Mutational analysis of a minibinder against a DUF2187 domain

The target is a DUF2187 domain-containing protein from Lactobacillaceae, and the sequence used here may represent one domain of it. The site spans several strands, a helix and the adjoining loops, with a hydrophobic centre and a polar rim. The binder is a minibinder of 74 residues. Nothing here has been assayed: all structures and all effects on binding are computed predictions.

Target sequence: MAQISVGDRVKCQKNGNTDYDFYAKVEKIYENSAFVTITHYDLRDDINVAELQYRAVIALKKMKPAKPTAGEAKQLQAVSAAMLAE

Starting binder sequence: MSAAERERRKRRVERKITKLMIKLHAMGLDDRDSIVAEMKKMGVSDFVIKAFVNLVFMPGALFDDPNFLAEDNQ

Structure prediction before any mutation:
């Protein structure tokens, strides 16, 4: 299992928070999960992630260090600073 | 209960946990005892607190147990 630290960029398997896998930045790590800010998501999840203020709690076992590929960056919705500006 | 209903309950609980963590993180709480104490003050049900603690601070096996999702009352 890859080691995850605060500030890391991760690919997350979907859980109850979303319908599709997503990319995130780790904000806080707990014993078996992390609190993350979503950075890239499938547009079909747009309402789901907006309702969560682009945050998620997700098990460490469901994430690995990764950034979107060039193809994924074109296909996924990026979360902007304006979207996060509550 | 059906597989579809179990998935809906799991989804509902996991989204509640995220929403709770947004509030708790904004308050600067990050340890189990402080978080549990605050959830109790907020009136969060024992079922949701148990799910939160299991997912965040423990091995996380409770969501794999179909009996837990069926037992959502006290």
């Amino acid at each position: 299992m890859a080691q995850i630290s605060v500030g890391d960029r991760v690919k997350c398997q979907k859980n109850g928070n979303t319908d599709y896998d997503f990319y995130a930045k780790v904000e806080k790590i707990y014993e078996n999960s992390a609190f993350v800010t979503i950075t890239h998501y499938d547009l079909r999840d747009d309402i789901n992630v907006a309702e969560l203020q682009y945050r998620a709690v997700i098990a460490l076992k469901k994430m690995k260090p990764a950034k979107p590929t060039a193809g994924e960056a074109k296909q996924l919705q990026a979360v902007s600073a304006a979207m996060l500006a509550e | 209960m059906s597989a579809a209903e179990r998935e809906r309950r799991k989804r509902r609980v996991e989204r509640k946990i995220t929403k709770l963590m947004i509030k708790l993180h904004a308050m600067g709480l990050d340890d189990r005892d402080s978080i549990v104490a605050e959830m109790k003050k907020m009136g969060v049900s024992d079922f949701v607190i148990k799910a939160f603690v299991n997912l965040v601070f423990m091995p996380g096996a409770l969501f794999d147990d179909p009996n837990f999702l069926a037992e959502d009352n006290q």

In the starting model, the binder's first helix lies across target Tyr30, Phe35, Leu52 and Val57 and reaches the target loop from Asn15 to Asp19. The end of its third helix meets target Tyr30 and Asn32. Each mutant is built on the running best, initially the starting design, and compared with it. Below, target residues are always marked as such, and all others belong to the binder.

The mutation p.Leu62Asp replaces a loop leucine that has no stable contact with the target. The mutant is predicted to bind better and becomes the running best. Asp62 forms a salt bridge with target Lys61, Asp64 pairs with target Lys62, and Pro59 settles against target Glu31, although Met58 loses its backbone hydrogen bond to target Asn32. Complementary charge probably draws the loop toward the two lysines.

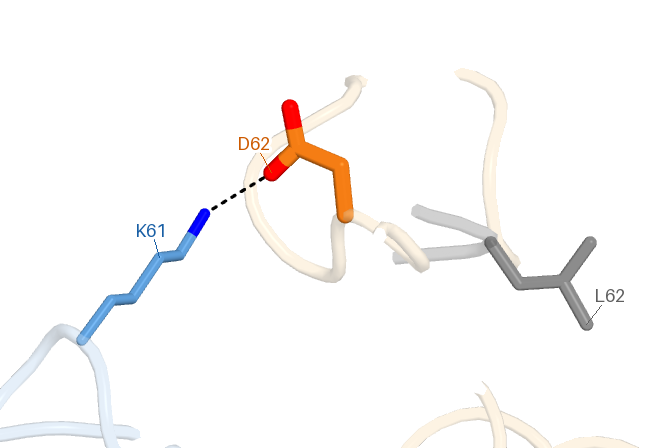
The p.Leu62Asp site beside target Lys61, with the old binder overlaid on the new pose, the old side chain gray, the new one orange and the target residue blue. In every panel, a dashed line is a polar contact in that particular model; the description keeps to bonds found in a majority of the models.

In p.Arg11Leu/p.Ile22Leu/p.Asp64Ser, the original arginine touches target Gly16, Thr18 and Asp19, the isoleucine lies against target Phe35, Leu52, Gln53 and Arg55, and the aspartate pairs with target Lys62. Predicted binding is weaker. Leu22 keeps the same neighbours, but Leu11 merely rests on target Asn15 and Gly16, and Ser64 disengages. Losing the salt bridges to target Asp19 and Lys62 is a plausible cause.

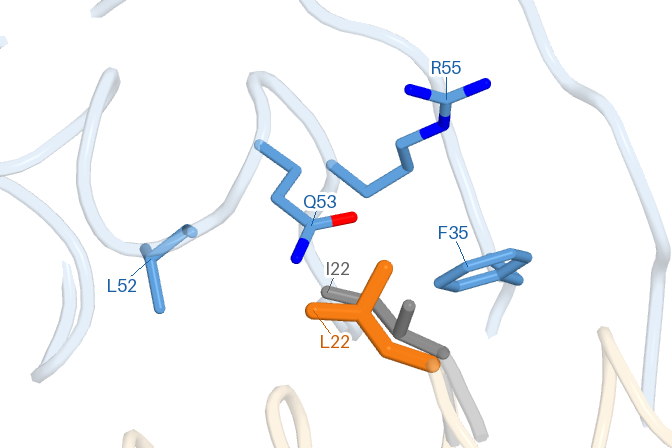
The p.Ile22Leu site among target Phe35, Leu52, Gln53 and Arg55.

The mutant p.Asp30Asn/p.Leu55Val/p.Asp64Glu alters the partners of target Lys28 and Lys62, along with a leucine that touches target Val57 and bonds through its backbone to target Asn32 and Ser33. It is predicted to bind far worse. Neither salt bridge survives in this model, and Val55 keeps only the bond to target Asn32. Lost charge pairing and the shorter reach of valine may both contribute.

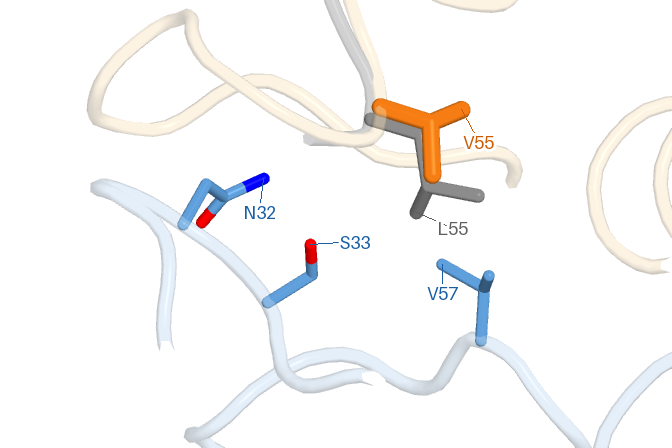
The p.Leu55Val site with target Asn32, Ser33 and Val57.

Near the C terminus, p.Asn73Asp changes a residue with no lasting target contact. Predicted binding is about the same, and the mutation is not kept. Ala61 gains a backbone hydrogen bond to target Asn32, but Asp73 finds no partner, suggesting that added negative charge does little on its own.

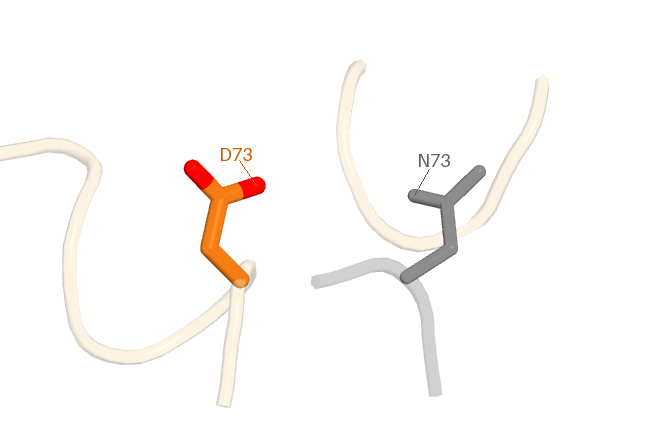
The p.Asn73Asp site, with the old binder overlaid on the new pose and no target residue close enough to draw.

The mutant p.Arg9Lys/p.Asp64Glu/p.Pro66Phe changes two residues without stable target contacts and lengthens the acid paired with target Lys62. The combination is predicted to boost binding, and all three mutations join Asp62 in the running best. Here Glu64 holds the salt bridge, while Lys9 and Phe66 stay off the target. The backbones of Asn54, Met58 and Ala61 gain hydrogen bonds to target Asn32, and Arg15 loses its packing against target Asn48. The loop may be better seated, but no single mutation can be credited.

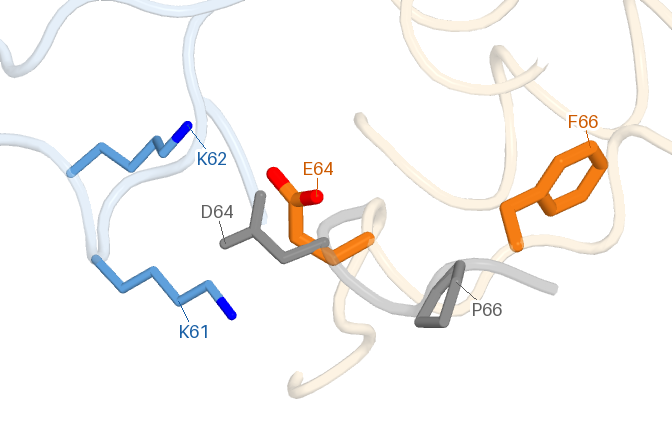
The p.Asp64Glu/p.Pro66Phe sites with target Lys61 and Lys62.

In p.Arg11Thr/p.Thr18Trp/p.His25Met, the arginine being replaced pairs with target Asp19 and the histidine touches target Phe35. The threonine sits against target Leu52 and Ala56, hydrogen bonding to target Asn17 and the backbone of target Val57. Predicted binding is much weaker, and the binder can no longer be placed reliably. Tryptophan may be too large for the threonine's space, though the other mutations could contribute.

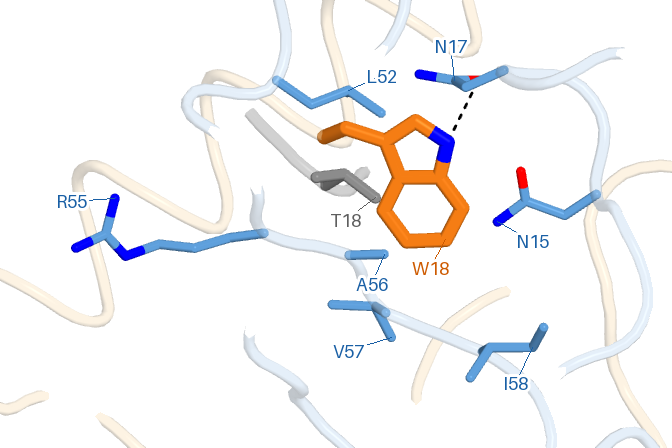
The p.Thr18Trp site, with target residues including Asn17, Leu52, Ala56 and Val57.

Met58, changed by p.Met58Asp, bonds to target Asn32 through its backbone. The mutation is expected neither to help nor to hurt appreciably, and is not retained. Asp58 makes the same bond, which presumably depends little on the side chain.

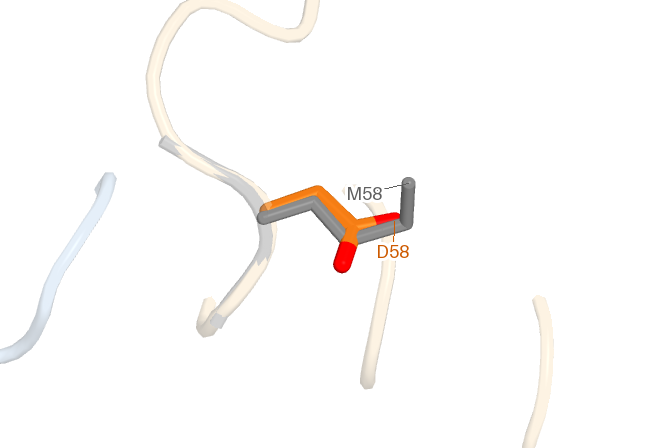
The p.Met58Asp site, with no target residue near enough to show.

The mutant p.Met21Ile/p.Ala61Leu/p.Asp62Glu alters a methionine lying on target Tyr30, Phe35 and Val57, an alanine bonded to target Asn32, and the partner of target Lys61. It is predicted to bind much worse. Ile21 and Glu62 keep their partners, but Leu61 loses its backbone bond, and Arg11 and Glu14 lose hydrogen bonds to target Thr18 and Asn15, respectively. Branching in the helix or bulk in the loop might shift the binder, but the contacts do not single out a cause.

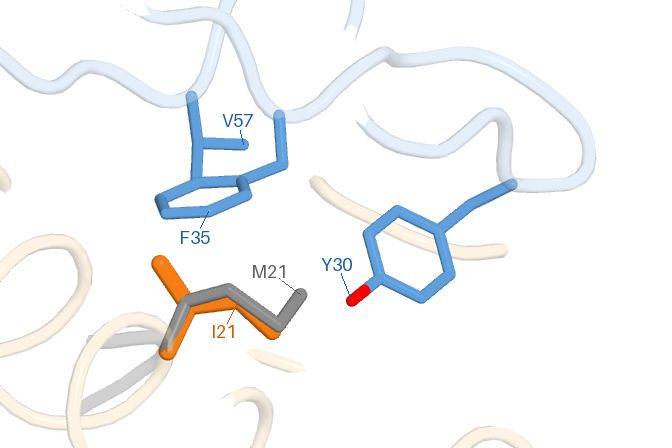
The p.Met21Ile site against target Tyr30, Phe35 and Val57.

With p.Arg15Ser/p.Lys19Asn/p.Met58Leu, the changes involve two basic residues resting on target Leu52 and the methionine bonded to target Asn32. Arg15 also pairs with target Glu51 and bonds to the backbones of target Asn17 and Asn48. The set is predicted to diminish binding sharply. Ser15 only grazes the target, Asn19 bonds to target Gln53, and Leu58 keeps the backbone bond. Serine is probably too short to link the target's loop and helix as arginine does.

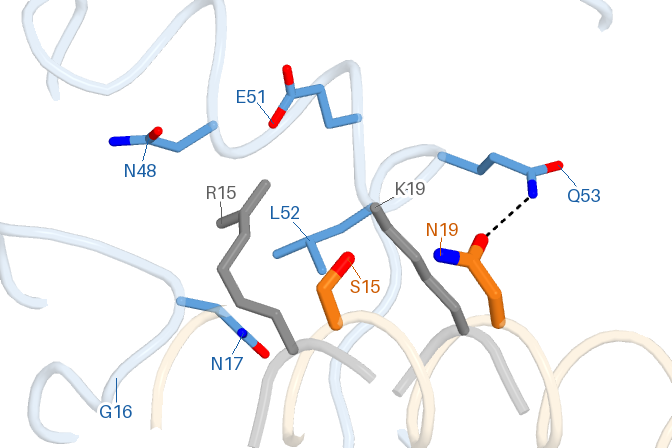
The p.Arg15Ser/p.Lys19Asn sites with target Gly16, Asn17, Asn48, Glu51, Leu52 and Gln53.

The single mutation p.Phe57Asn replaces a ring that leans on target Tyr30. It is expected to hurt binding greatly. Asn57 makes only glancing contact with target Glu31 and Asn32, and Asn54 and Leu55 lose their backbone bonds to target Asn32. The aromatic contact appears both to bury hydrophobic surface and to position the nearby backbone.

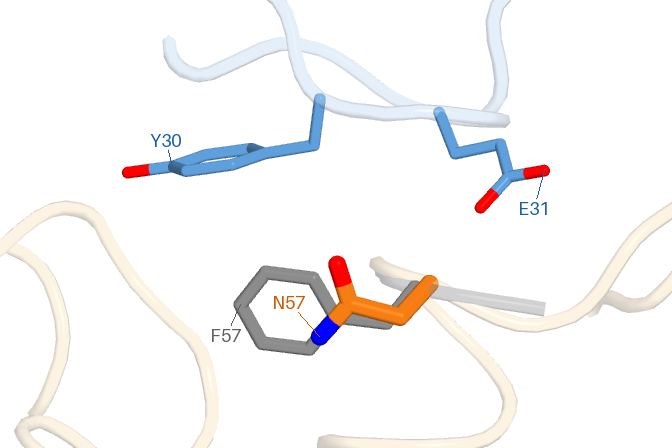
The p.Phe57Asn site beside target Tyr30 and Glu31.

In p.Glu14Met/p.Arg15Asn/p.His25Asn, the original glutamate hydrogen bonds to target Asn15 and Gly16, the arginine links target Asn17, Asn48 and Glu51, and the histidine touches target Phe35. Predicted binding is far weaker. Met14 lies against target Gly16 and Asn17, the binder's new Asn15 retains only target Leu52, and Asn25 adds a hydrogen bond to target Tyr30. Lys19 takes over the salt bridge to target Glu51, which apparently cannot replace the original polar network.

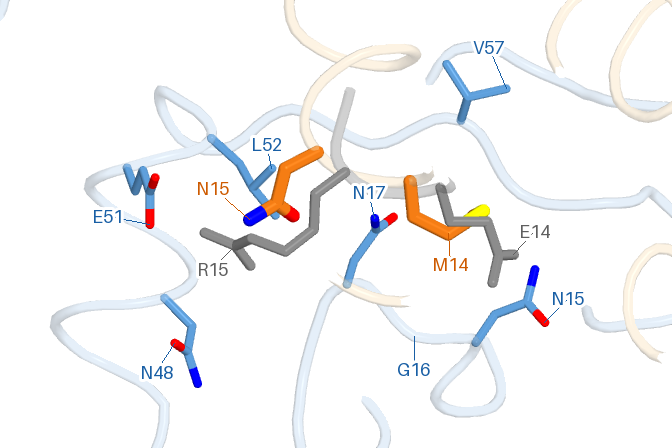
The p.Glu14Met/p.Arg15Asn sites, with target residues including Asn15, Gly16, Asn17, Asn48 and Glu51.

The mutant p.Arg15Trp/p.Thr18Met/p.Leu55Asn replaces the same arginine, the threonine bonded to target Asn17 and Val57, and the leucine touching target Val57. It is predicted to bind far worse. No dependable arrangement of the complex emerges, so contacts cannot explain the result, although crowding along the first helix is plausible.

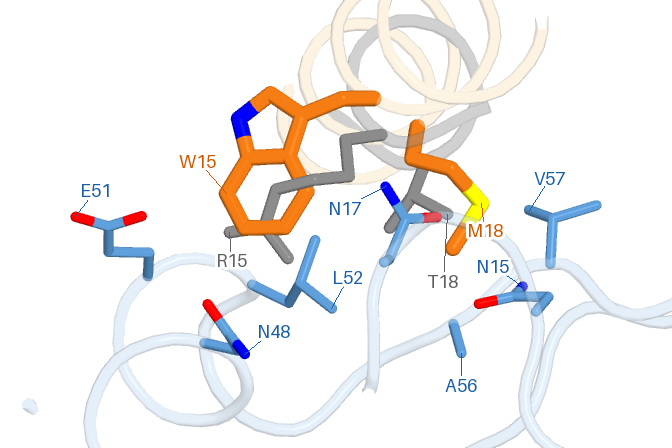
The p.Arg15Trp/p.Thr18Met sites, with target residues including Asn17, Glu51, Leu52 and Val57.

The mutations p.Glu14Arg/p.Ile17Leu/p.Leu55Met change the glutamate bonded to target Asn15 and Gly16 and two hydrophobic neighbours of target Val57. Together they are predicted to diminish binding greatly. Arg14 keeps target Gly16 but loses target Asn15, Leu17 disengages, and Met55 touches target Val57 without the former backbone bonds. Thr18 also loses its bond to target Asn17, suggesting that the altered charge and shapes disturb the fit more widely.

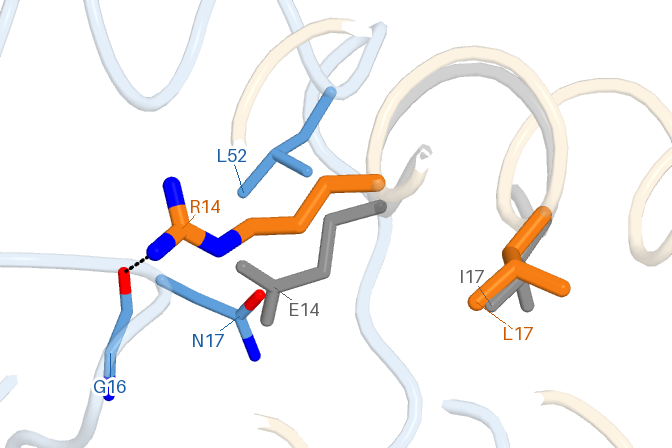
The p.Glu14Arg/p.Ile17Leu sites with target Gly16, Asn17 and Leu52, the old binder overlaid on the new pose.

On its own, p.Thr18Phe replaces the threonine held among target Asn17, Leu52, Ala56 and Val57. Predicted binding is much weaker, and the binder's placement becomes uncertain. This agrees with the mutants containing tryptophan or methionine here: the position probably needs a small side chain, a hydroxyl, or both.

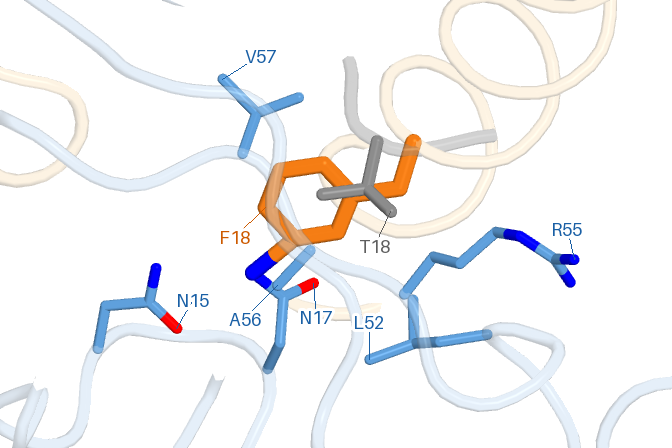
The p.Thr18Phe site with target Asn15, Asn17, Leu52, Arg55, Ala56 and Val57.

The mutation p.Met21Ala shortens a side chain spanning target Tyr30, Phe35 and Val57. The mutant is predicted to bind about as well as the running best, which stands. Ala21 touches only target Phe35, while His25 gains contact with target Lys28 and Phe57 with target Glu31. These adjustments may compensate, or the methionine may contribute less than its central location suggests.

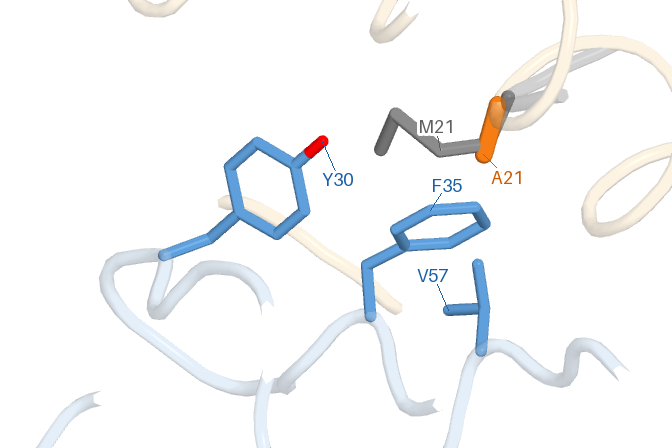
The p.Met21Ala site with target Tyr30, Phe35 and Val57.

In p.Leu55Phe/p.Phe57Gln/p.Pro59Leu, the original side chains rest against target Val57, Tyr30 and Glu31, respectively. The combination is expected to hurt binding severely. The modelled complex is too uncertain to yield contacts. Removal of the Phe57 ring is a reasonable suspect given p.Phe57Asn, but its effect is not isolated here.

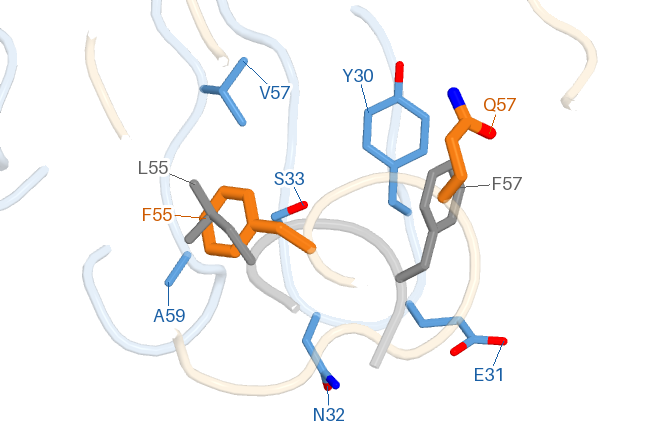
The p.Leu55Phe/p.Phe57Gln sites with target Tyr30, Glu31, Asn32, Ser33, Val57 and Ala59.

Val56, changed by p.Val56Tyr, touches target Tyr30 and forms main-chain hydrogen bonds with target Glu31 and Asn32. The mutant is predicted to bind much worse. Tyr56 instead lies against target Ser33, Val57, Ile58 and Ala59, and its main-chain bonds shift to target Asn32 and Ser33. Ile17 loses target Val57, and Asn54 and Leu55 lose their bonds to target Asn32. The large ring seems to gain its contacts by displacing its neighbours.

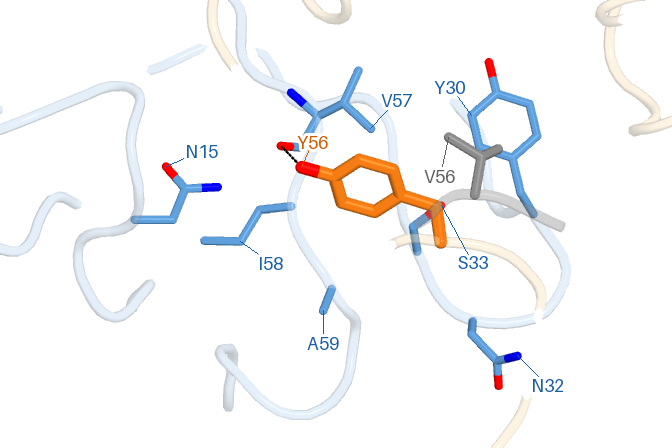
The p.Val56Tyr site, with target residues including Tyr30, Asn32, Ser33, Val57 and Ala59.

The mutation p.Asp30Glu lengthens the acid paired with target Lys28. Predicted binding is essentially unchanged, so Asp30 stays. Glu30 forms the same salt bridge, probably because the flexible lysine accommodates either length.

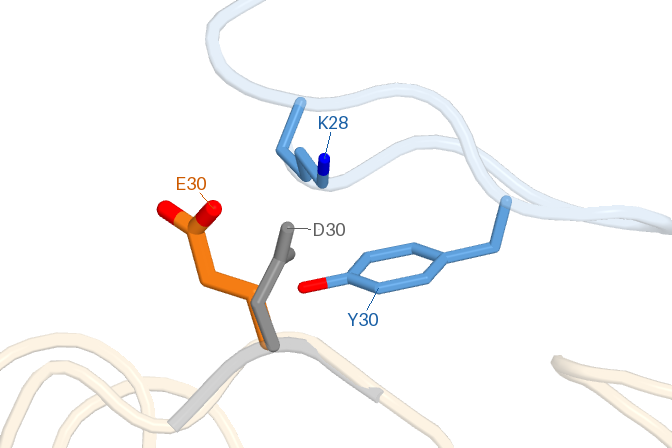
The p.Asp30Glu site with target Lys28 and Tyr30.

With p.Met58His, an imidazole ring enters a position whose backbone bonds to target Asn32. The mutant is predicted to bind about equally well and is not carried forward. His58 only brushes target Asn32, suggesting that neither the methionine side chain nor this particular bond is essential.

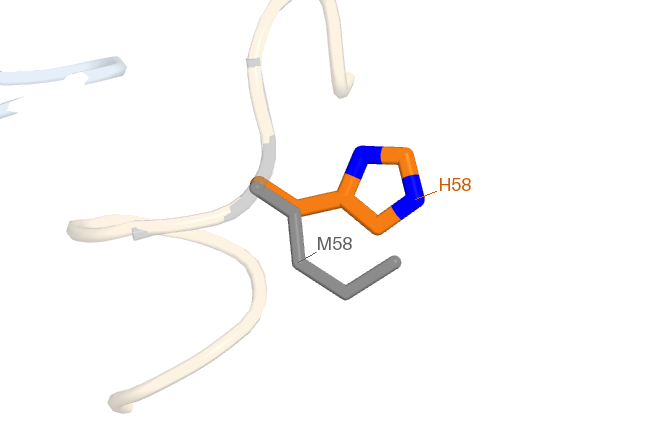
The p.Met58His site, with no target residue within drawing range.

The best design overall is p.Arg9Lys/p.Leu62Asp/p.Asp64Glu/p.Pro66Phe. It is predicted to bind far better than the starting design, and its interface is modelled with confidence.

Final binder sequence: MSAAERERKKRRVERKITKLMIKLHAMGLDDRDSIVAEMKKMGVSDFVIKAFVNLVFMPGADFEDFNFLAEDNQ

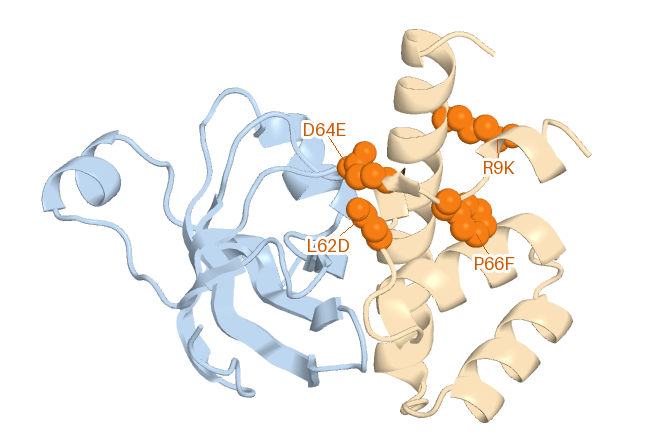
The final complex, with the target pale blue, the binder pale orange and the side chains that differ from the start as orange spheres.

Against this target, the predictions favor a first helix with a small hydrogen-bonding side chain at position 18, as threonine provides. Around it they favor long, charged residues: Arg11 for target Asp19, Glu14 for target Asn15 and Gly16, and Arg15 for target Glu51 and the nearby backbone, although the evidence for these three comes from combined mutations. The hydrophobic centre is covered by aliphatic Ile17, Ile22 and Leu55, with a compact Val56 and an aromatic Phe57 against target Tyr30. Beyond these, the predictions favor a loop that offers its backbone to target Asn32 and acids at positions 62 and 64 to target Lys61 and Lys62. Asp62 is the only mutation predicted to help when tested alone.

Predicted binding tolerates alanine at position 21, either acid at 30, and the single changes tried at 58 and 73. The changes to avoid are added bulk at 18 or 56, a polar replacement for the ring at 57, and combinations that strip the first helix of its charged contacts.